Antibody Fv variants against a Bacteroidales demethylase

Target, a demethylase from Bacteroidales or one domain of it (residues unprefixed): MAKVYENKKGFKVIQATRGEMICALSEYGCVGICDSCGSSNCQDGFYIAVLNRWYCSDCFHKWYARAKRYASDEYVENKNFELYKAVLGIY

Starting Fv (heavy chain H: and light chain L:, each numbered sequentially): VH: QVQLVQSGAEVKKPGASVKVSCKASGYTFEYFAIHWVRQAPGQGLEWMGRILPYYDETKYAPRLQDRVTMTRDTSTSTVYMELSSLRSEDTAVYYCARLHVLRESYWGQGTTVTVSS VL: DVVMTQSPLSLPVTLGQPASISCKSSQSLLHSDSATFLNWFQQRPGQSPRRLIYEVSKLDSGVPDRFSGSGSGTDFTLKISRVEAEDVGVYYCMQSLYYPYTFGQGTRLEIK

The predicted pose of the binder on its target:
Amino acid sequence: MAKVYENKKGFKVIQATRGEMICALSEYGCVGICDSCGSSNCQDGFYIAVLNRWYCSDCFHKWYARAKRYASDEYVENKNFELYKAVLGIY
Amino acid sequence: QVQLVQSGAEVKKPGASVKVSCKASGYTFEYFAIHWVRQAPGQGLEWMGRILPYYDETKYAPRLQDRVTMTRDTSTSTVYMELSSLRSEDTAVYYCARLHVLRESYWGQGTTVTVSS
Amino acid sequence: DVVMTQSPLSLPVTLGQPASISCKSSQSLLHSDSATFLNWFQQRPGQSPRRLIYEVSKLDSGVPDRFSGSGSGTDFTLKISRVEAEDVGVYYCMQSLYYPYTFGQGTRLEIK
């Protein structure tokens, strides 16, 4: 269900529903709220490894449009991405 | 393949402590919580608590929280459960388990702890 | 603590026949309208428990599809469509929404 979201900018992103995040990541503090807008009503969203945040689809696309990649972020992004892939069952 | 291997059986006197180990292999140890569940002879299952190795974070069942301590050693991929002030009603088989929602459950083989005078 | 109540506690079944086990929780196990934290475990004689079902109805890896789960809120059911000899054991429901996690009393399934 959750899957890696390929994108032209090369961010490490996982497309995951609110339910998938609650089920898999509750022990890591996920409570099913968009970390950008605070809404608990969005069902679709994306885990953004560089931010260590889950955004609803609308907030993700707003962030993505303006987002830039920096080489200094690669280490923390990759660390977060590998953890969340493993916990969400993505190989 | 994922394996959880527990330390051997223990016989203890009332008032003593016991420390059971659970060594994990076959997966990234620190990513997944390890739960402890015990079963008294002829009885059902009782959840004792869990440790999330990534943050060294524990949650304990309230009725045991004064007597139980869970720790981990990431260098050996091992969790420990220590139960103090043992009573005869603590006689049970103690299991460690990885019980993550989206991943297969894996259980240790169980460790029999007998508390007798 | 959330109380989990199973029925029946003893379940003799003829080989090849269906079996059904009820589990009721003292509180709803639905989190945020999105996930229901109800699990089923099997313990064969002399063995460690193993999870059969998570999130009410989702089979764990390697679990035969003759096992199924259903229910919502506080009322849950485990079904075995055709009981086989290897199904002998004790079955437990467990809630994993509230600490402490709590199990039902167990249902002993036996072949008659």

All structures and binding effects described here, however plausible, are computed predictions and have not been measured.

1. L:Ala35Val is predicted to bind better than the starting Fv. Alanine at this CDR-L1 position only grazes Ile22 and Cys23, whereas valine packs against both and against Gly19. The branched side chain probably fills space along this target helix that a methyl group leaves open. H:His100 also gains a hydrogen bond to the Val87 backbone. The variant becomes the baseline, against which mutations are made and judged until another replaces it.

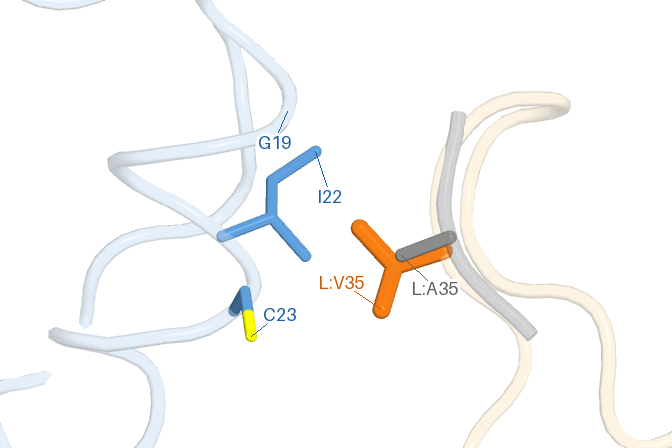
L:Ala35Val beside Gly19, Ile22 and Cys23, with the old side chain in gray, the new one in orange and target residues in blue. Dashes in these pictures mark polar contacts in a single prediction; the text counts only contacts that most of the models share.

2. H:Arg103Pro is predicted to leave binding about the same. The CDR-H3 arginine hydrogen-bonds to the Ala86 backbone and to Tyr91, against which it also rests. Proline makes no lasting target contact, and H:Leu102 loses its packing with Ala24. The contacts do not explain why these losses cost so little here. The baseline is unchanged.

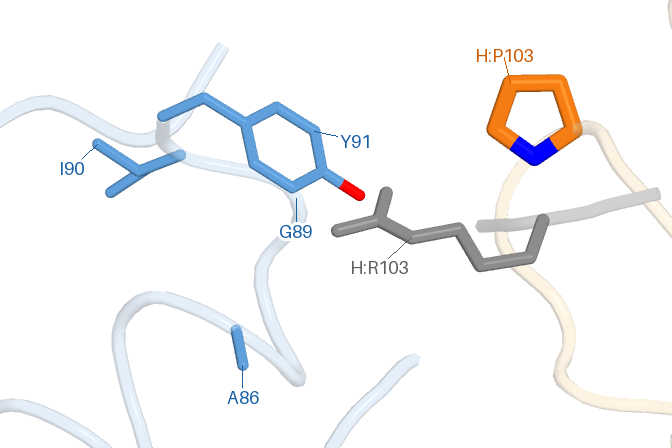
H:Arg103Pro with target residues Ala86, Gly89, Ile90 and Tyr91.

3. H:Arg50Lys is predicted to weaken binding. Both residues form a salt bridge from CDR-H2 to Glu27, so positive charge alone does not account for the preference. Arginine's broad guanidinium group may meet the carboxylate with better geometry than lysine's single amine. Arginine is retained.

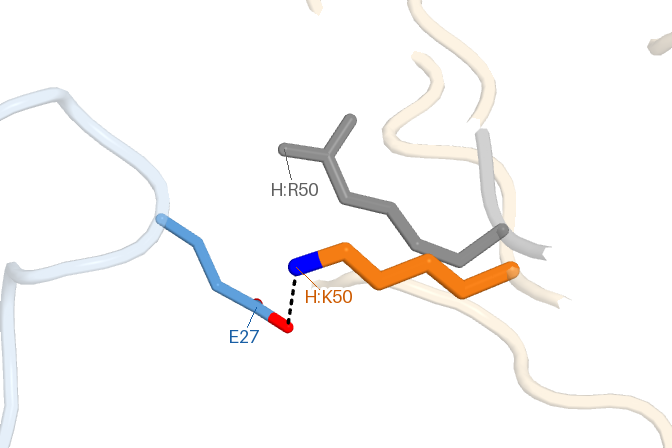
H:Arg50Lys with target residue Glu27.

4. The variant H:Glu57Asp + H:Arg103Leu + L:Ser32Asp is expected to be a much weaker binder. In the baseline, H:Glu57 lies at the edge of contact with Glu27, H:Arg103 engages Ala86 and Tyr91, and the L:Ser32 backbone hydrogen-bonds to Arg18. The variant cannot be placed reliably on the target, so its contacts are unknown. Leucine lacks arginine's side-chain hydrogen-bond donors, but the effect cannot be assigned to any one mutation. The set is discarded.

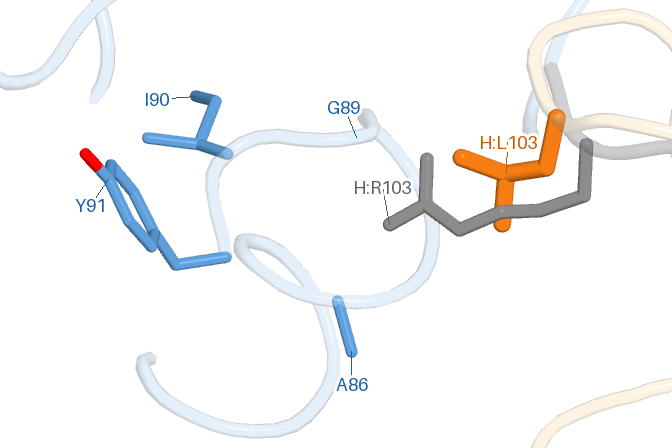
H:Arg103Leu with target residues Ala86, Gly89, Ile90 and Tyr91.

5. H:Tyr54Leu + H:Val101Leu + H:Leu102Met is predicted to diminish binding. H:Leu54 in CDR-H2 still meets Tyr28 and Leu83. In CDR-H3, H:Leu101 still meets Cys23, and H:Met102 adds Glu20 to the existing contacts with Ala24 and Leu88. However, H:His100 loses its hydrogen bond to the Val87 backbone. Longer neighbors may displace the histidine, or the lost aromatic ring may have suited Tyr28 better; this round does not separate the two. None of the mutations is kept.

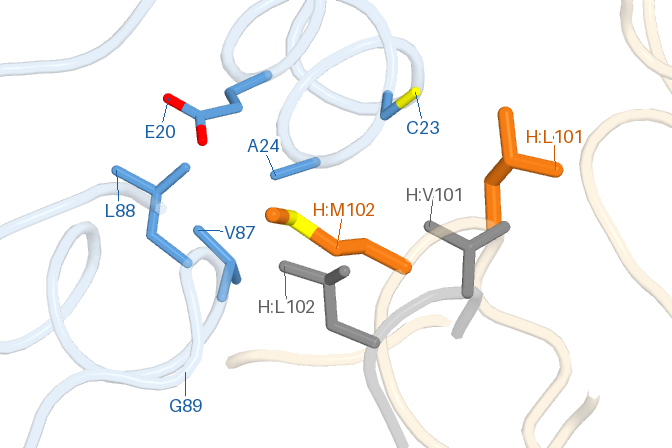
H:Val101Leu and H:Leu102Met with target residues Glu20, Cys23, Ala24, Val87 and Leu88.

6. With L:His31Tyr, the Fv is predicted to bind more tightly. Histidine at this CDR-L1 position packs only against Ile22. Tyrosine preserves that contact and extends to Val31 in a target loop, packing against it and hydrogen-bonding to its backbone. The added reach of the ring and its hydroxyl is the likely advantage. L:Ser32 gains a further hydrogen bond to Arg18, while H:Leu102 loses contact with Ala24. This variant is the new baseline.

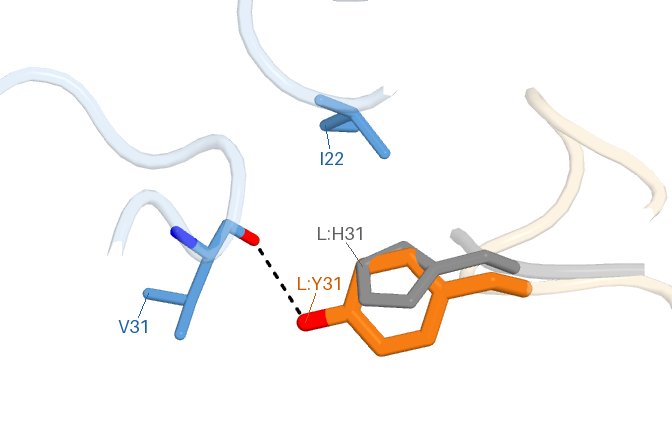
L:His31Tyr with target residues Ile22 and Val31.

7. H:Glu57Asp + H:Val101Pro + L:Ser34Val is predicted to boost binding. The shorter H:Asp57 gives up a marginal contact with Glu27, which may ease repulsion between the two acids. H:Pro101 keeps valine's contact with Cys23, drops the one with Ala24 and may stiffen CDR-H3. In CDR-L1, serine only brushes Arg18, Gly19 and Ile22, whereas L:Val34 settles against Gly19, where the absence of a side chain leaves room on the helix. The individual contributions are unresolved, and all three mutations enter the baseline.

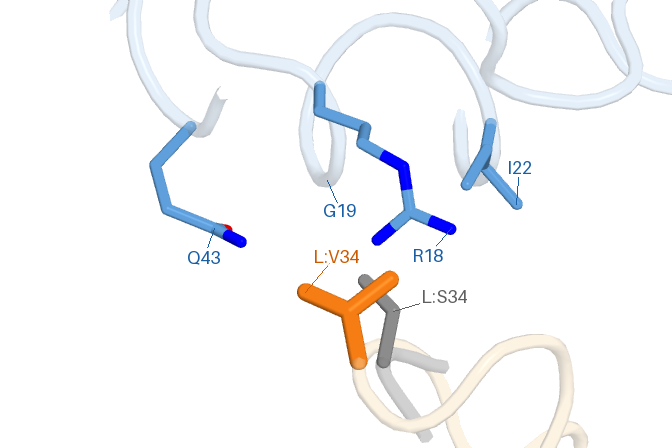
L:Ser34Val with target residues Arg18, Gly19, Ile22 and Gln43.

8. L:Tyr54Arg is predicted to bind worse. This framework tyrosine makes only a glancing contact with Cys23, and arginine finds no stable partner on the target, although H:Leu102 regains Ala24. These small changes do not readily explain the result; the ring may help support the neighboring loops. Tyrosine stays.

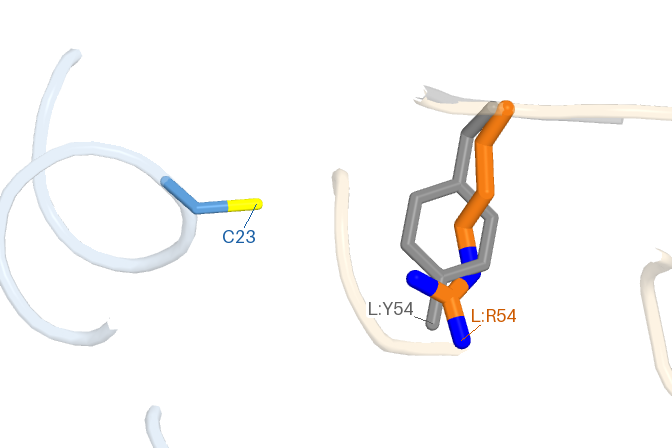
L:Tyr54Arg with target residue Cys23.

9. H:Ala33Asp is predicted to weaken binding greatly. The CDR-H1 alanine sits just within reach of Glu27, and no dependable binding arrangement emerges for the aspartate variant. A plausible cause is repulsion from placing a carboxylate next to Glu27, near its salt bridge with H:Arg50. The mutation is not carried forward.

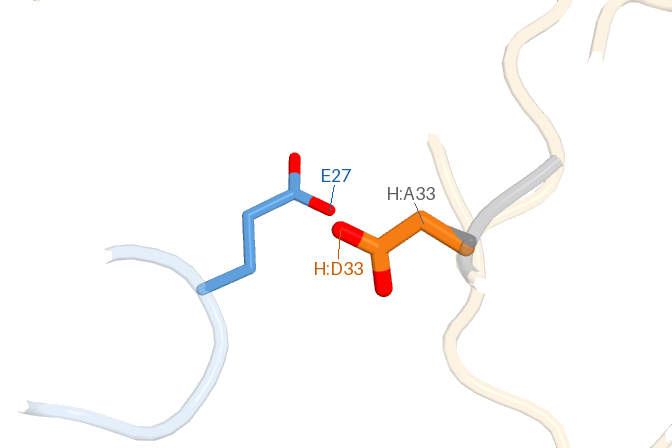
H:Ala33Asp, overlaid on the baseline pose, with target residue Glu27.

10. The combination H:Ala33Arg + H:Leu52Phe + H:Arg103Leu is expected to be a weaker binder. Several contacts are gained: H:Arg33 forms a salt bridge with Glu27 and a hydrogen bond to the Ala24 backbone, H:Phe52 reaches Leu83 as well as Tyr28, and H:Thr28 engages Tyr91. However, H:Leu103 exchanges arginine's interactions with Ala86 and Tyr91 for packing against Gly89. The hydrogen bond from the H:Tyr31 backbone to Tyr28 also disappears, as does the packing of H:Phe32 with Val87 and of H:Tyr54 with Tyr28. Together the mutations seem to shift the heavy chain's fit at a cost the new contacts do not repay. The baseline stands.

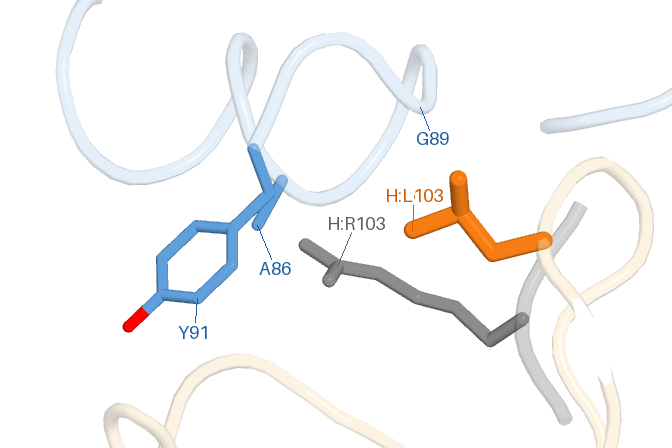
H:Arg103Leu with target residues Ala86, Gly89 and Tyr91.

11. With L:Phe37Tyr, the Fv is predicted to bind more weakly. The CDR-L1 phenylalanine lies against Ile22 and Ser26, and tyrosine replaces this packing with a hydrogen bond to the Ile22 backbone. H:His100 switches its hydrogen bond from the backbone of Val87 to that of Ala24, and H:Leu102 picks up Ala24. Accommodating the hydroxyl probably moves the ring out of a snug position. Phenylalanine is kept.

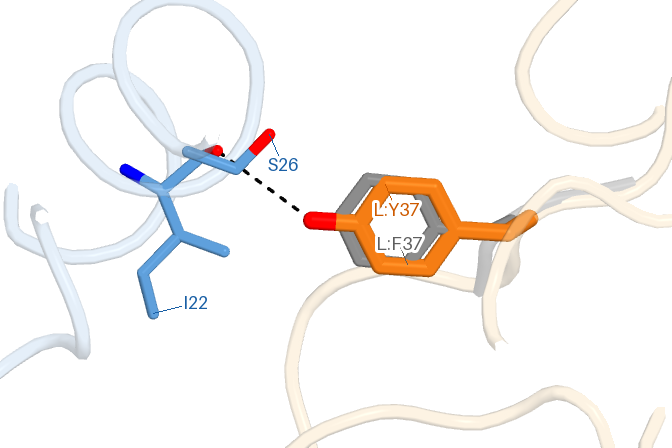
L:Phe37Tyr with target residues Ile22 and Ser26.

12. H:His100Met is predicted to diminish binding sharply. This CDR-H3 histidine spans two target helices, packing against Ala24 and Val87 and hydrogen-bonding to the Val87 backbone. Methionine retains only a faint contact with Val87. The site appears to need a compact ring that can donate a hydrogen bond, and a flexible thioether offers neither feature. Histidine remains in the baseline.

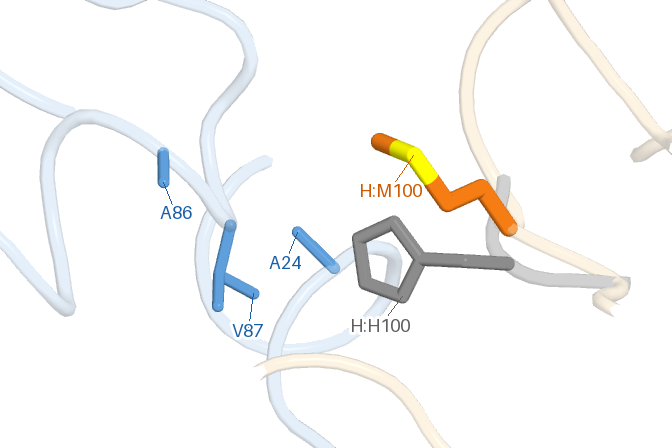
H:His100Met with target residues Ala24, Ala86 and Val87.

13. L:Ser32His is predicted to bind worse than the baseline. Serine hydrogen-bonds to Arg18 through both backbone and side chain, while histidine keeps only the backbone bond. The adjacent L:Tyr31 also loses its packing and hydrogen bond with Val31, suggesting that the bulkier residue disturbs this stretch of CDR-L1. The mutation is dropped.

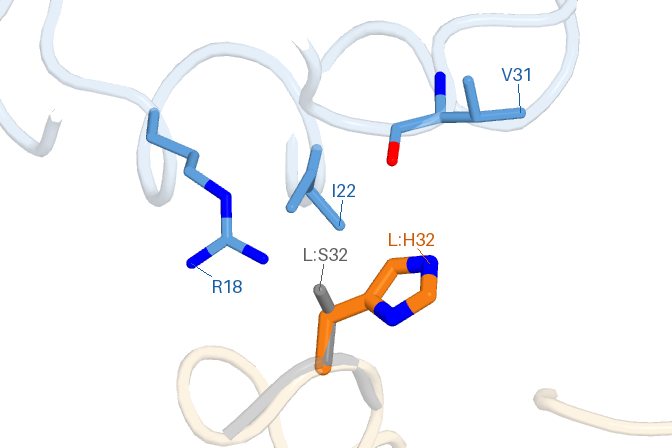
L:Ser32His with target residues Arg18, Ile22 and Val31.

14. H:Arg103Ile is predicted to weaken binding. In the current baseline, arginine both packs against and hydrogen-bonds to Ala86 and Tyr91, whereas isoleucine scarcely reaches Ala86. The shorter, nonpolar side chain presumably cannot replace these interactions at the target's C-terminal end. Arginine is retained.

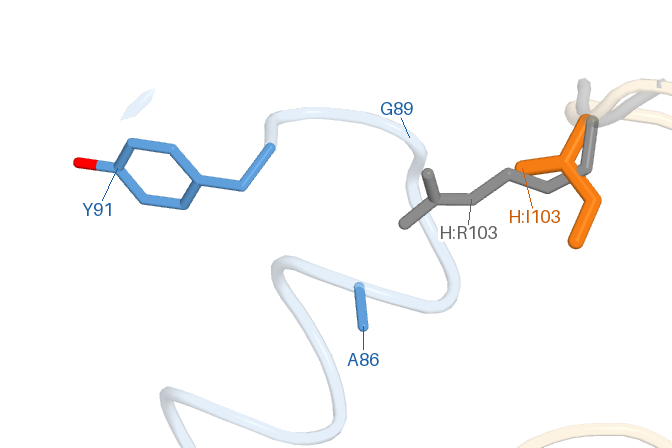
H:Arg103Ile with target residues Ala86, Gly89 and Tyr91.

15. H:Arg103Pro, now made on the current baseline, is expected to be a far weaker binder. Proline again loses Ala86 and Tyr91, but this time the changes spread further. H:Arg50 trades its Glu27 salt bridge for a hydrogen bond to that residue's backbone, H:His100 leaves Val87 for Glu27, and H:Leu102 gains Cys23. Since the same mutation is about neutral in round 2, its cost appears to depend on context. One possibility is that CDR-H3 cannot hold its shape with a second proline so near H:Pro101. The baseline is unchanged.

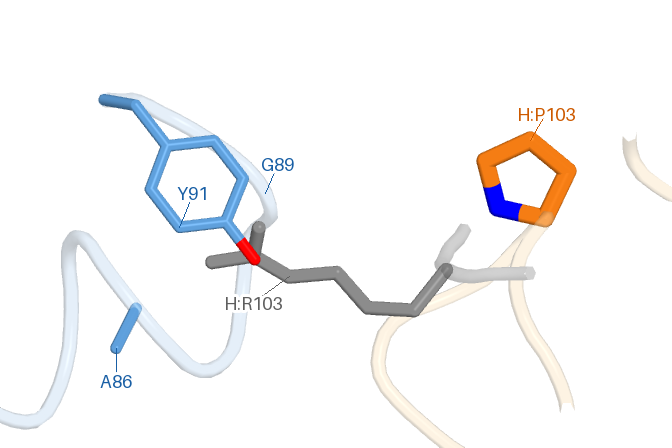
H:Arg103Pro with target residues Ala86, Gly89 and Tyr91.

16. H:Leu52Lys is predicted to bind much more weakly. The CDR-H2 leucine packs against Tyr28 alongside H:Tyr54 and H:Tyr55. The lysine variant yields no trustworthy model of the complex, so its contacts cannot be described. Burying a charge in this largely nonpolar cluster, close to H:Arg50, is probably unfavorable. Leucine stays.

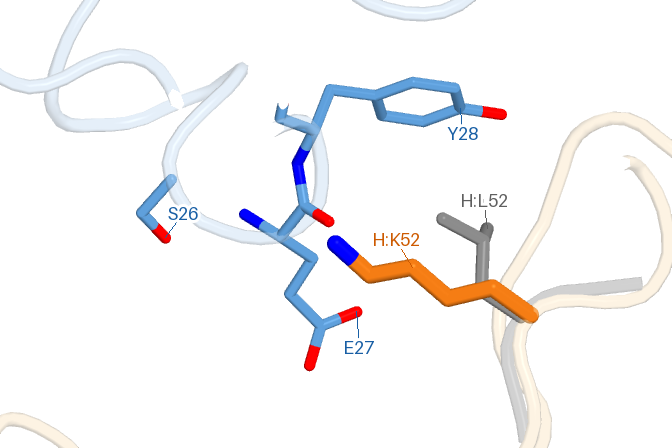
H:Leu52Lys, overlaid on the baseline pose, with target residues Ser26, Glu27 and Tyr28.

17. H:His100Met + H:Pro101Met + L:Glu55Leu is predicted to diminish binding severely. H:Met100 only skims Ala24 and Val87 and lacks histidine's hydrogen bond, while H:Met101 maintains contact with Cys23. In CDR-L2, L:Leu55 packs against Cys23, which glutamate hardly reaches. Elsewhere, H:Leu102 loses Leu88, H:Leu52 gains Glu27 and H:Arg103 gains Gly89. Round 12 suggests that losing the histidine could suffice for this outcome, leaving the effects of the other two mutations uncertain. None is adopted.

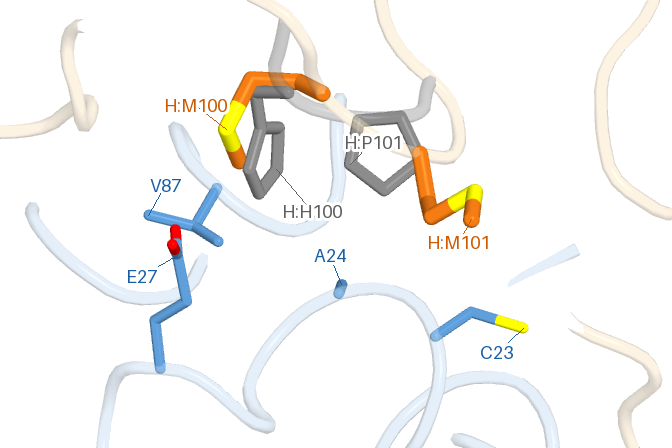
H:His100Met and H:Pro101Met with target residues Cys23, Ala24, Glu27 and Val87.

The best design overall is the baseline from round 7, carrying H:Glu57Asp + H:Val101Pro + L:His31Tyr + L:Ser34Val + L:Ala35Val. It is predicted to bind far better than the starting Fv, and its interface is modelled with confidence.

Final Fv: VH: QVQLVQSGAEVKKPGASVKVSCKASGYTFEYFAIHWVRQAPGQGLEWMGRILPYYDDTKYAPRLQDRVTMTRDTSTSTVYMELSSLRSEDTAVYYCARLHPLRESYWGQGTTVTVSS VL: DVVMTQSPLSLPVTLGQPASISCKSSQSLLYSDVVTFLNWFQQRPGQSPRRLIYEVSKLDSGVPDRFSGSGSGTDFTLKISRVEAEDVGVYYCMQSLYYPYTFGQGTRLEIK

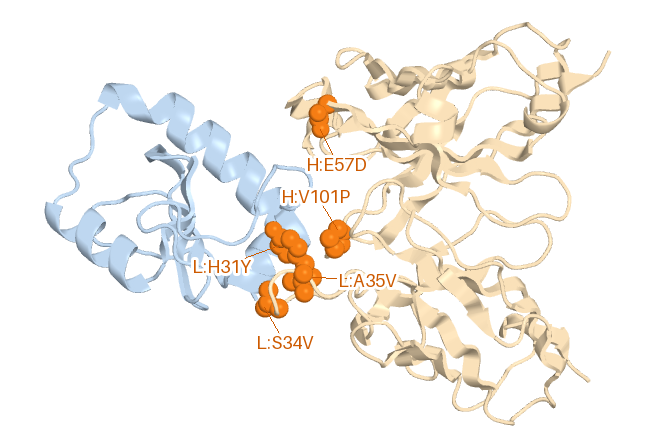
The whole final complex, with the target in pale blue, the Fv in pale orange and side chains that differ from the start as orange spheres.

Along the target helix bearing Gly19, Ile22 and Cys23, the predictions favor close nonpolar packing from CDR-L1, supplied by L:Val35 and L:Phe37. They also favor a tyrosine at L:31 that reaches Val31 and a small hydrogen-bonding serine at L:32 facing Arg18. L:Val34, H:Asp57 and H:Pro101 are supported only as a group.

At the target loop containing Glu27 and Tyr28, the preferred arrangement pairs the acid with H:Arg50, with hydrogen bonds from H:His35 and L:Tyr101, and surrounds the ring with H:Leu52, H:Tyr54 and H:Tyr55. Toward the target's C-terminus, H:Tyr31 and H:Phe32 cover the helix around Ala86, and the predictions favor histidine at H:100 to bridge Ala24 and Val87 and arginine at H:103 to reach Ala86 and Tyr91.

The predictions disfavor an acid at H:33, lysine at H:50 or H:52, methionine at H:100, arginine at L:54, histidine at L:32 and an added hydroxyl at L:37. In the final design's context they also disfavor isoleucine and especially proline at H:103. New contacts tend not to improve predicted binding when they displace the established packing and hydrogen bonds at these sites.